User: I have a minibinder of 88 residues against a helix-turn-helix transcriptional regulator from Mycobacteriales, a member of a broad class of DNA-binding proteins. The sequence I have may be only one domain of it.
Target: MRWLDVSTENCSVQAALDVVGAKWSMLVIREMFNGVHRFDEMQQHVGISEAVLSRRLRELQDAGLVESIQYREPGMRTRREYRLTAAGLDLFPVLIALLNWGDKHRAPVGGGSWQVRHRDCGEQVAAVVACPAHPGVALDHRDTVTNAGPTAVGTSNRSSDCQIES
Starting design: MSEEEKRKELKEELEGTYDDPNITVEKISEEERFDEEGYTVIKYEVRDKNGNVIKTLWLLLDPEGEIFAHSSSLSEVIEVVIEDIENA

Predicted starting complex, target first:
Amino acid sequence: MRWLDVSTENCSVQAALDVVGAKWSMLVIREMFNGVHRFDEMQQHVGISEAVLSRRLRELQDAGLVESIQYREPGMRTRREYRLTAAGLDLFPVLIALLNWGDKHRAPVGGGSWQVRHRDCGEQVAAVVACPAHPGVALDHRDTVTNAGPTAVGTSNRSSDCQIES
Amino acid sequence: MSEEEKRKELKEELEGTYDDPNITVEKISEEERFDEEGYTVIKYEVRDKNGNVIKTLWLLLDPEGEIFAHSSSLSEVIEVVIEDIENA
């Protein structure tokens, strides 16, 4: 099946962008990866309006990437905190890929503003594409092929043999 | 959402922000905005134990009556609706 014969209706990249593609969404997720869990601290650190932050957090909660909890430190009153779910934590490689790309192509003179390093050896982490059967070998796009998946939907009569119910 | 559920959500977001554990959240007004789209904007006042207003909050509901956004700024809430309509 040709790439152009497949509708983008069920594309997983589009499904991901529908959740995290809005401006600020990945930056809010970045805060939670860095231990910022309070609405007011996120708002101030990101420099985002209250309305946009509350909207993004609601979207991320509805998508199952973020949950709110009531948290209390000893001697303090209970406060609402926002935390990444297991699905939200799976976005870590995406965050690192964005950082790596930004550092390479958009960094100001002297480099980017923050670094993510391996806790044990101190090297900056990188997001790489790898084959699970050949760990340790980084791939580029020329090493891959793209095929129709189980939920592919055709764009014409010729693609009427595509399955939509898988 | 019931009015009690909406006030609870706002109160929980504010919990721990103020020294007074006895803040109240009072609905002041409710109006539809962008009538064709069916968004609702609700104004609340947050008061301390002495009845002083310490914060104004605006809650935005989508056409299904679910919380869409909130802010201490009405203009911010209006901008989020405009953004949502333009990106729909």
């Amino acid at each position: 099946m040709r790439w152009l014969d497949v509708s983008t209706e069920n594309c997983s990249v589009q499904a991901a962008l529908d959740v995290v593609g809005a401006k600020w969404s990945m930056l809010v997720i970045r805060e939670m990866f860095n231990g910022v869990h309070r609405f007011d601290e996120m708002q101030q650190h990101v420099g985002i309006s209250e309305a946009v932050l509350s909207r993004r957090l609601r979207e991320l909660q509805d998508a199952g990437l973020v949950e709110s909890i009531q948290y209390r430190e000893p001697g303090m009153r209970t406060r609402r905190e926002y935390r990444l779910t297991a699905a939200g934590l799976d976005l870590f490689p995406v965050l690192i890929a964005l950082l790596n790309w930004g550092d390479k192509h958009r960094a100001p003179v002297g480099g980017g503003s923050w670094q993510v390093r391996h806790r044990d050896c101190g090297e900056q982490v990188a997001a790489v594409v790898a084959c699970p059967a050949h760990p340790g070998v980084a791939l580029d796009h020329r090493d891959t092929v793209t095929n129709a998946g189980p939920t592919a939907v055709g764009t014409s009569n010729r693609s009427s043999d595509c399955q939509i119910e898988s | 959402m019931s009015e009690e559920e909406k006030r609870k959500e706002l109160k929980e977001e504010l919990e721990g922000t103020y020294d007074d554990p006895n803040i109240t959240v009072e609905k002041i007004s409710e109006e539809e905005r962008f009538d064709e789209e069916g968004y609702t904007v609700i104004k609340y006042e947050v008061r301390d134990k002495n009845g002083n207003v310490i914060k104004t909050l605006w809650l935005l509901l989508d056409p299904e009556g679910e919380i869409f956004a909130h802010s201490s700024s009405l203009s911010e809430v209006i901008e989020v609706v405009i953004e949502d309509i333009e990106n729909a």
How does the starting design sit?

Reply: Structures and verdicts here are all computed, not measured in a lab. In the model, Glu9, Glu12 and Glu13 on the binder's first helix form salt bridges with the target's Arg80. The loop at Tyr18, Asp19 and Asp20 makes backbone hydrogen bonds to the target's Arg77. The binder's fourth strand runs along the target's Glu50 to Arg55, with His70 between Phe39 and Ser54. On the second helix, Val80 rests on the target's Ala51, Val52 and Arg55. This is the baseline.

User: Is Pro21Asp + Ile67Tyr + His70Gln predicted to weaken or strengthen this binder's grip on the target?

Reply: In the baseline, Pro21 lies against the target's Arg77 and Ile67 against its Arg58. His70 touches Phe39 and Ser54, and its backbone bonds to Ala51 and Ser54. The mutations are predicted to weaken the grip, by a large margin, so the baseline stands. The model finds no trustworthy pose, leaving no new contacts to read. Swapping greasy Ile67 for a bulkier, more polar tyrosine may contribute, but the three changes can't be separated.

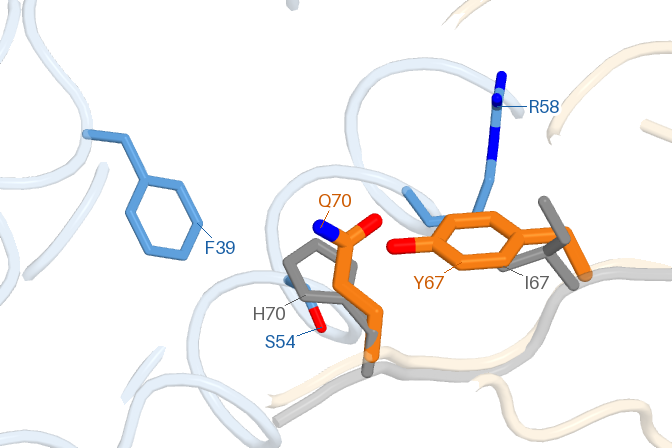
His70Gln and Ile67Tyr near the target's Phe39, Ser54 and Arg58, with old side chains gray, new ones orange and target residues blue. Throughout, dashed lines are the polar contacts of just the one model drawn; some don't hold up in repeat predictions, and the text doesn't count them.

User: Tell me whether Ser71Tyr is predicted to leave the binder better or worse at binding than the baseline.

Reply: Ser71 is a small residue on the fourth strand that hydrogen-bonds to the target's Glu50 and sits against Glu50 and Ala51. The prediction is much worse, and serine stays. No reliable placement emerges for the variant. Tyrosine is far larger than serine, so crowding is the likely problem.

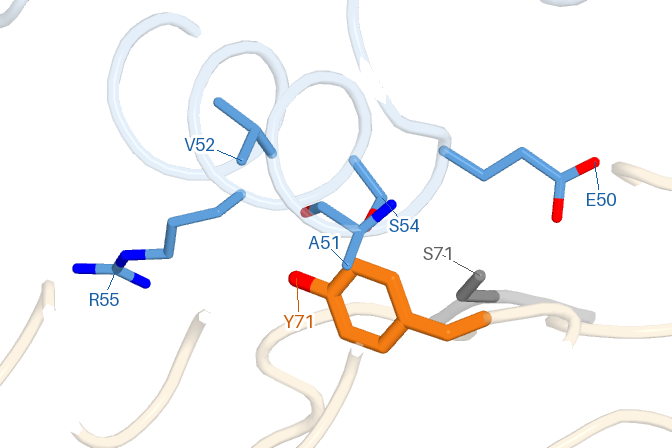
Ser71Tyr laid onto the earlier design's pose, near the target's Glu50, Ala51, Val52, Ser54 and Arg55.

User: I'm deciding whether to order the Ala69Gln variant. Is its predicted binding better or worse than the baseline's?

Reply: Ala69, also on the fourth strand, rests against the target's Ala51. The variant is predicted to be worse, with a large drop, so alanine stays. Again the model can't place the binder with confidence. Glutamine is both longer and more polar than alanine, a plausible mismatch for a small, nonpolar neighbor.

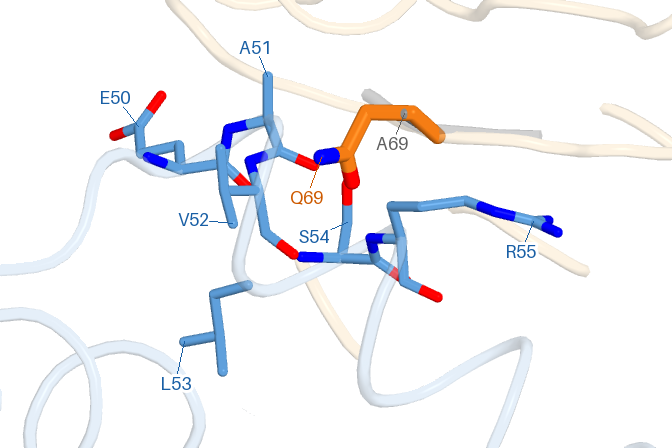
Ala69Gln laid onto the earlier design's pose, near the target's Glu50, Ala51, Val52, Leu53, Ser54 and Arg55.

User: Val80Ala: keep or toss, going by predicted binding?

Reply: Val80, on the second helix, covers the target's Ala51, Val52 and Arg55. Toss: binding is predicted to worsen greatly, and the baseline is unchanged. The variant has no dependable pose to inspect. Alanine offers less nonpolar surface than valine, which probably leaves this patch underfilled.

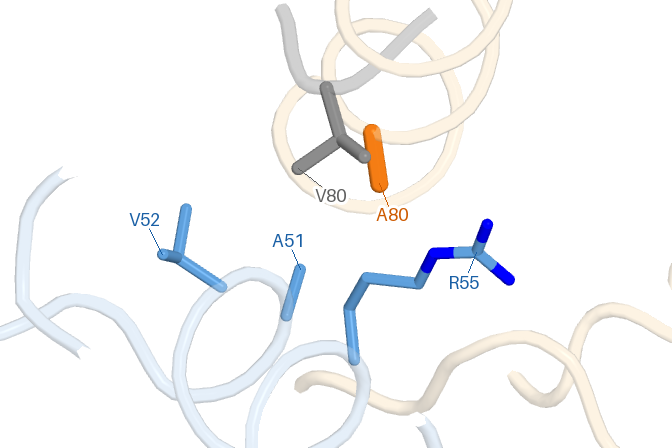
Val80Ala near the target's Ala51, Val52 and Arg55.

User: Is Gly16Glu predicted to weaken or strengthen the binder's grip?

Reply: Gly16, near the end of the first helix, has only marginal contact with the target's Thr78 and Arg79. The mutation is predicted to strengthen the grip, and Glu16 joins the baseline. Glu16 forms a salt bridge with the target's Arg80, hydrogen-bonds to Gln70, and lies against Gln70, Thr78, Arg79 and Arg80. Glu9 and Glu12 lose their salt bridges with Arg80, yet the trade comes out ahead in the prediction. A negative side chain beside arginines is the likely reason.

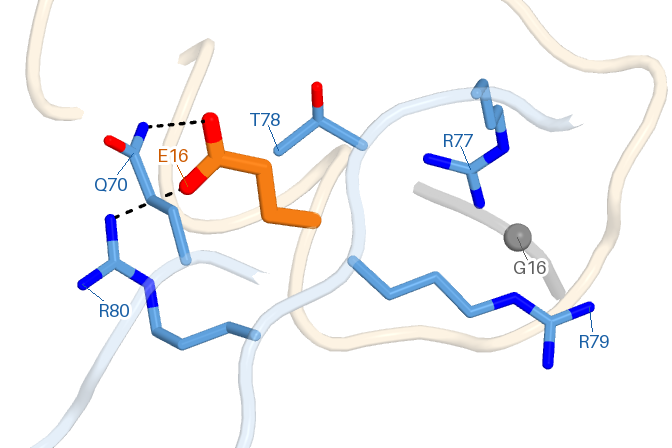
Gly16Glu, with the old binder laid onto the new pose, near the target's Gln70, Arg77, Thr78, Arg79 and Arg80.

User: Tell me whether Glu16Met is predicted to be better or worse at binding than this new baseline.

Reply: The residue being replaced is the Glu16 just described, with its salt bridge to the target's Arg80 and hydrogen bond to Gln70. The prediction is much worse, so Glu16 stays. Met16 still lies against the target's Gln70, Thr78 and Arg80, but the salt bridge and hydrogen bonds are gone. Glu13 picks up a salt bridge with Arg80, apparently not enough to compensate. Contact alone seems insufficient here; the charge appears to matter.

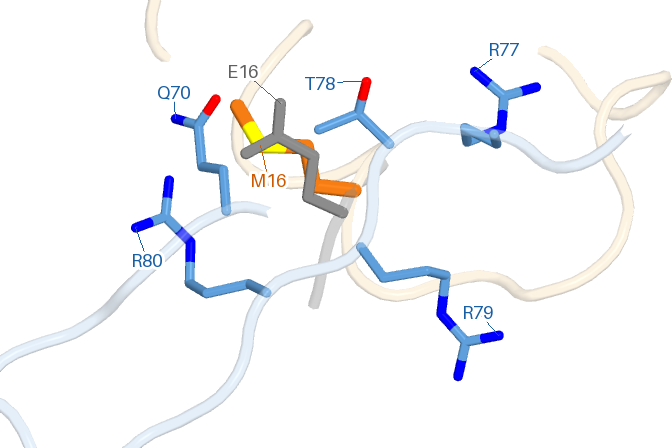
Glu16Met near the target's Gln70, Arg77, Thr78, Arg79 and Arg80.

User: I'm deciding whether to order Asp20Tyr + Ile23Leu + His70Phe. Is it predicted to be better or worse than the baseline?

Reply: Asp20 makes a backbone hydrogen bond to the target's Arg77, Ile23 only grazes Arg77, and His70 sits on Phe39 and Ser54. Binding is predicted to improve, and all three mutations are carried forward. Tyr20 keeps the backbone bond, Leu23 has no steady target contact, and Phe70 keeps all of His70's contacts. Tyr18 gains a hydrogen bond to the target's Glu50, while Ser71 loses one. Phenylalanine is a natural partner for the target's aromatic Phe39, but the trio shares the credit.

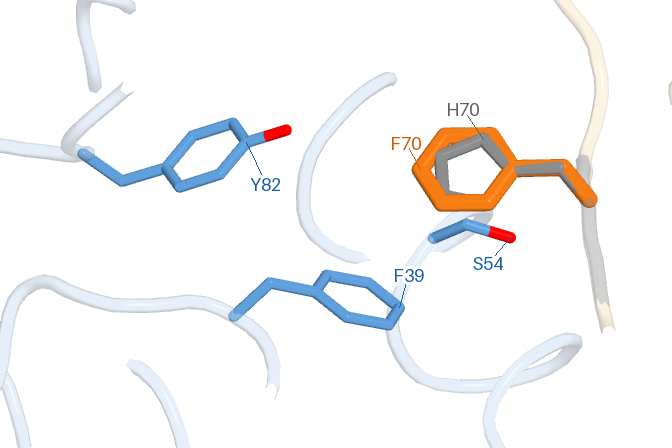
His70Phe near the target's Phe39, Ser54 and Tyr82.

User: Tyr20Asp + Ser75Asp + Val80Leu: keep or toss, on the predictions?

Reply: Tyr20 has its backbone bond to the target's Arg77, Ser75 touches nothing on the target, and Val80 covers Ala51, Val52 and Arg55. Toss: binding is predicted to worsen, and the baseline stays. Leu80 keeps valine's contacts and Asp75 still reaches nothing, but Asp20 loses its hold on Arg77. Tyr18 also comes away from the target's Phe39. That points loosely to position 20, though this set alone can't prove it.

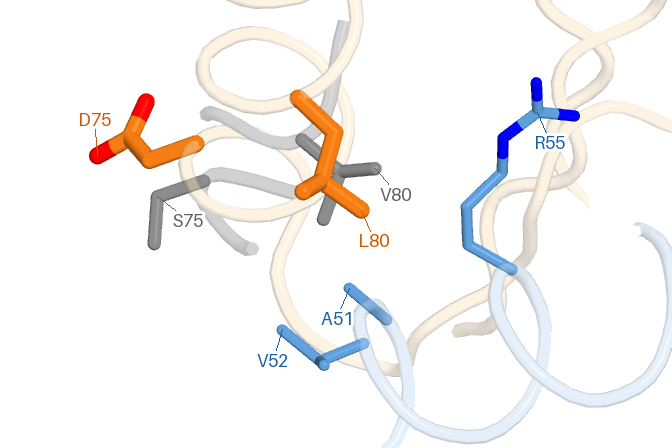
Val80Leu and Ser75Asp near the target's Ala51, Val52 and Arg55.

User: Is Thr17Ser + Asp19Tyr + Glu76Gln predicted to weaken or strengthen the grip?

Reply: Thr17 rests on the target's Phe39, and its backbone bonds to Arg38. Asp19 forms salt bridges with the target's Arg38 and Arg79. Glu76 hydrogen-bonds to the backbone of Glu50 and Ala51. The set is predicted to weaken the grip severely, so none is adopted. The interface can't be modeled with confidence. Losing Asp19's negative charge between two arginines is a reasonable suspect, but the mutations came together.

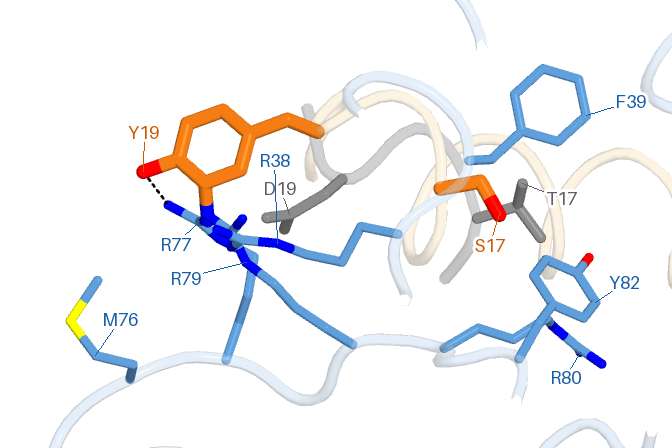
Asp19Tyr and Thr17Ser near the target's Arg38, Phe39, Met76, Arg77, Arg79, Arg80 and Tyr82.

User: Tell me whether Val80Leu alone is predicted to be better or worse at binding than the baseline.

Reply: Val80 still covers the target's Ala51, Val52 and Arg55. Neither: predicted binding is about equal, and the baseline keeps valine. Leu80 touches the same three residues. Phe68 gains a backbone hydrogen bond to the target's Arg55, while Glu76 loses one to the backbone of Glu50. Leucine and valine are both nonpolar and branched, so either probably fills this patch.

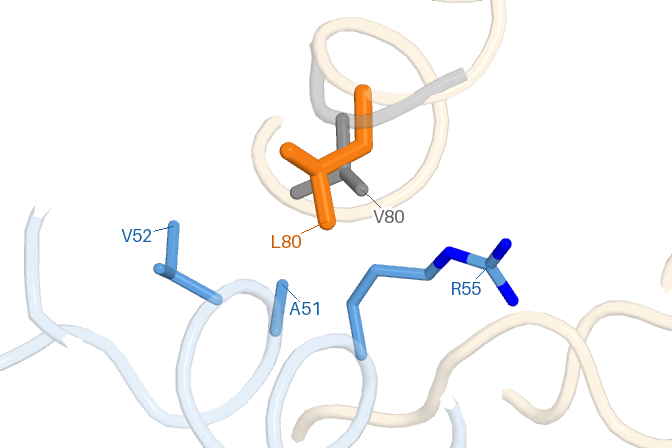
Val80Leu near the target's Ala51, Val52 and Arg55.

User: I'm deciding whether to order Tyr20Asp by itself. Is it predicted to be better or worse than the baseline?

Reply: Tyr20's one steady contact is its backbone hydrogen bond to the target's Arg77. The variant is predicted to be worse, so tyrosine stays. Asp20 has only slight contact with Arg77, while Ser71 regains a hydrogen bond to the target's Glu50. An acid near an arginine might be expected to help, so the contacts don't fully explain this. The prediction does suggest that Tyr20 is worth keeping in this context.

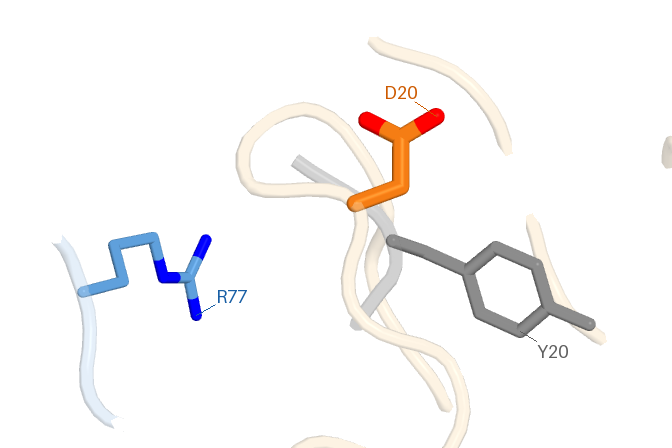
Tyr20Asp near the target's Arg77.

User: Glu36Phe: keep or toss, on the predictions?

Reply: Glu36 is on the binder's first strand, with no steady contact to the target. Keep: binding is predicted to improve, and Phe36 enters the baseline. Phe36 doesn't touch the target either. Elsewhere, Thr17 reaches the target's Tyr82, and the backbones of Tyr18 and Asp19 bond to Arg38 and Asp40. Tyr20 loses its backbone bond to Arg77. Any benefit must be indirect, and the contacts don't reveal how it arises.

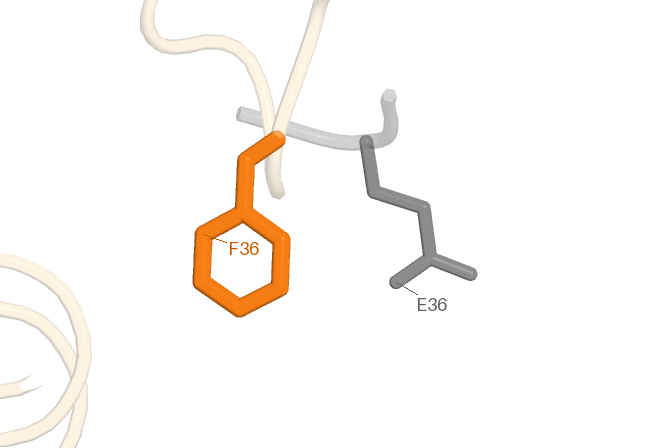
Glu36Phe, with the old binder laid onto the new pose and no target residue close enough to be drawn.

User: Is Glu16Trp + Thr17Met + Phe70Met predicted to weaken or strengthen the grip?

Reply: Glu16 holds the target's Arg80 by a salt bridge and Gln70 by a hydrogen bond. Thr17 lies against Phe39 and Tyr82, and Phe70 against Phe39 and Ser54. The set is predicted to weaken the grip drastically, and the baseline stands. With no credible pose, there are no replacement contacts to compare. Trading Glu16's charge for a bulky, neutral tryptophan is a likely contributor, but the blame can't be divided.

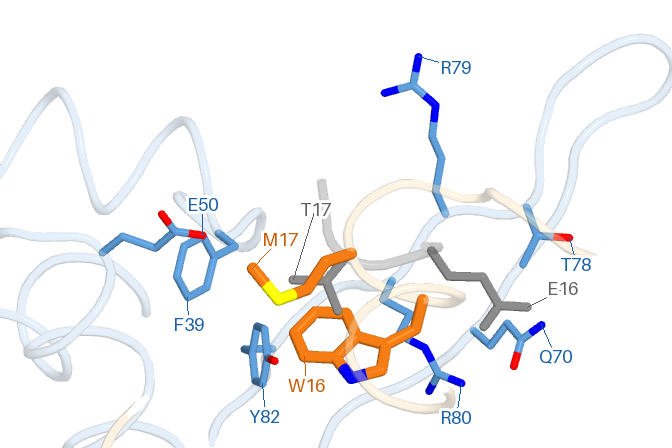
Glu16Trp and Thr17Met near the target's Phe39, Glu50, Gln70, Thr78, Arg79, Arg80 and Tyr82.

User: Tell me whether Glu16Gln + Asp19Arg + Tyr20Gln is predicted to be better or worse at binding than the baseline.

Reply: Glu16 has its salt bridge to the target's Arg80, Asp19 has salt bridges to Arg38 and Arg79, and Tyr20 barely meets Arg77. The prediction is worse, so all three are dropped. Gln16 still hydrogen-bonds to the target's Gln70 and Arg80, but without a salt bridge. Arg19 now lies near the target's Arg77, like charge facing like charge. Fewer acids among arginines probably hurts, though no single mutation is isolated.

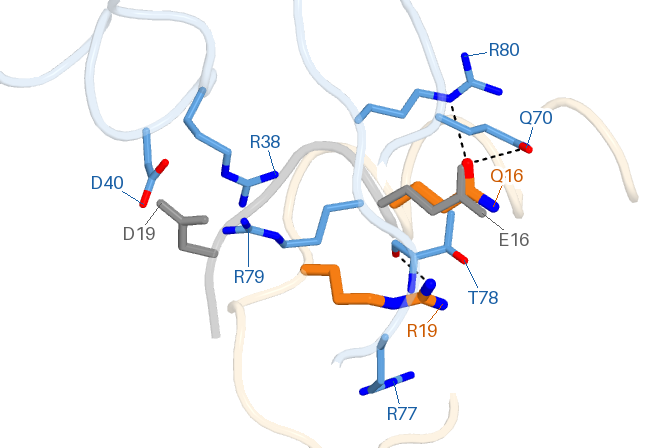
Glu16Gln and Asp19Arg near the target's Arg38, Asp40, Gln70, Arg77, Thr78, Arg79 and Arg80.

User: I'm deciding whether to order Thr17Val + Leu23Tyr + Phe68Pro. Is it predicted to be better or worse than the baseline?

Reply: Thr17 rests on the target's Phe39 and Tyr82, Leu23 on Met76, and Phe68 on Arg55, with a backbone hydrogen bond there too. The variant is predicted to be worse, and the baseline holds. Val17 keeps threonine's contacts and adds Arg80. Tyr23 loses Met76, and Pro68 scarcely meets Arg55. Those two losses are the likelier cause, but the set doesn't separate them.

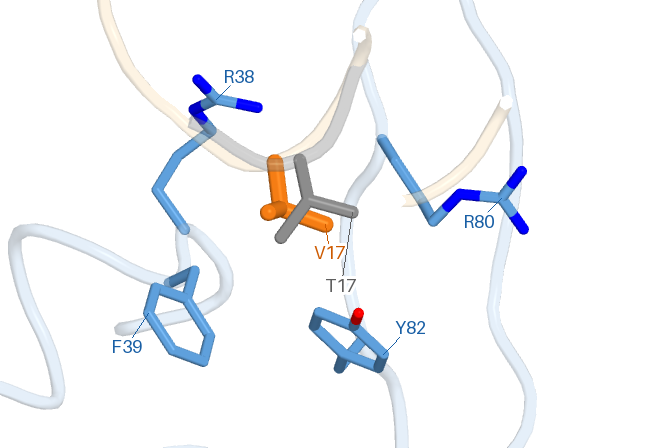
Thr17Val near the target's Arg38, Phe39, Arg80 and Tyr82.

User: Glu13Asn + Phe70Leu + Val77Leu: keep or toss, going by predicted binding?

Reply: Glu13 forms a salt bridge with the target's Arg58 and lies against Arg80. Phe70 sits on Phe39 and Ser54, and Val77 only skims Ala51. Toss: binding is predicted to worsen sharply. The model gives no pose worth reading. Asparagine lacks glutamate's charge and leucine lacks phenylalanine's aromatic ring, so either change could hurt; the set can't say which.

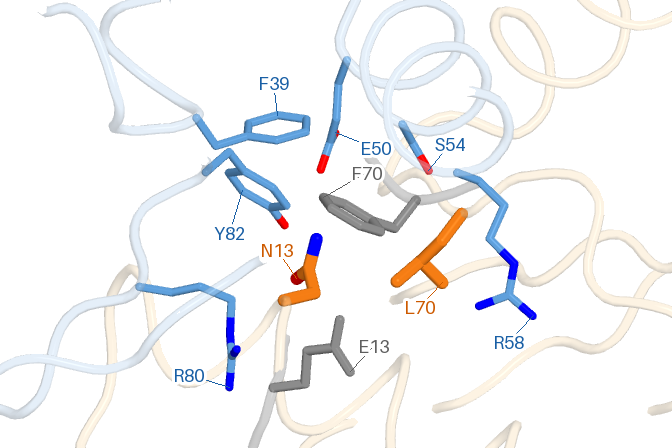
Phe70Leu and Glu13Asn near the target's Phe39, Glu50, Ser54, Arg58, Arg80 and Tyr82.

User: Which design comes out on top in the predictions?

Reply: The baseline set by Glu36Phe. It carries Gly16Glu, Asp20Tyr, Ile23Leu, Glu36Phe and His70Phe, and its predicted binding is far better than the starting design's.
Best design: MSEEEKRKELKEELEETYDYPNLTVEKISEEERFDFEGYTVIKYEVRDKNGNVIKTLWLLLDPEGEIFAFSSSLSEVIEVVIEDIENA

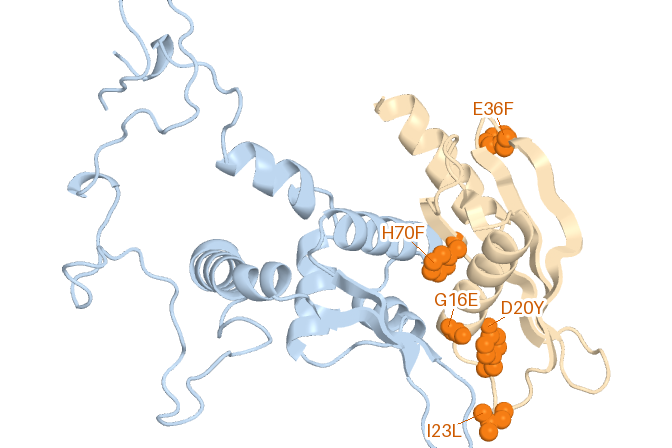
The whole final complex, with the target pale blue, the binder pale orange and the side chains that differ from the start shown as orange spheres.

User: So what does this target want from a binder?

Reply: The predictions favor two matched surfaces. Facing the target's Arg38, Arg58, Arg79 and Arg80, the binder wants acids. Glu16 is the best supported, since glycine and methionine are each predicted to do worse there. Glu13 and Asp19 fit the same logic, but their replacements were only tried in groups.

Against the target's Phe39 and its stretch from Glu50 to Arg55, the binder wants a close, mostly nonpolar fit. Position 80 favors valine or leucine, as alanine is probably too small. Positions 69 and 71 favor small alanine and serine over glutamine and tyrosine. Phenylalanine looks best at 70, though every change there came with others.

Tyr20 is predicted to beat aspartate and Phe36 to beat glutamate, for reasons the contacts leave unclear. Thr17 and Glu76 are best left alone until their replacements are tested singly. Above all, the predictions advise against removing acids that face the arginines or forcing bulk into the tight strand positions. Placing a positive charge among the arginines also looks unwise, though that was only tried alongside other changes.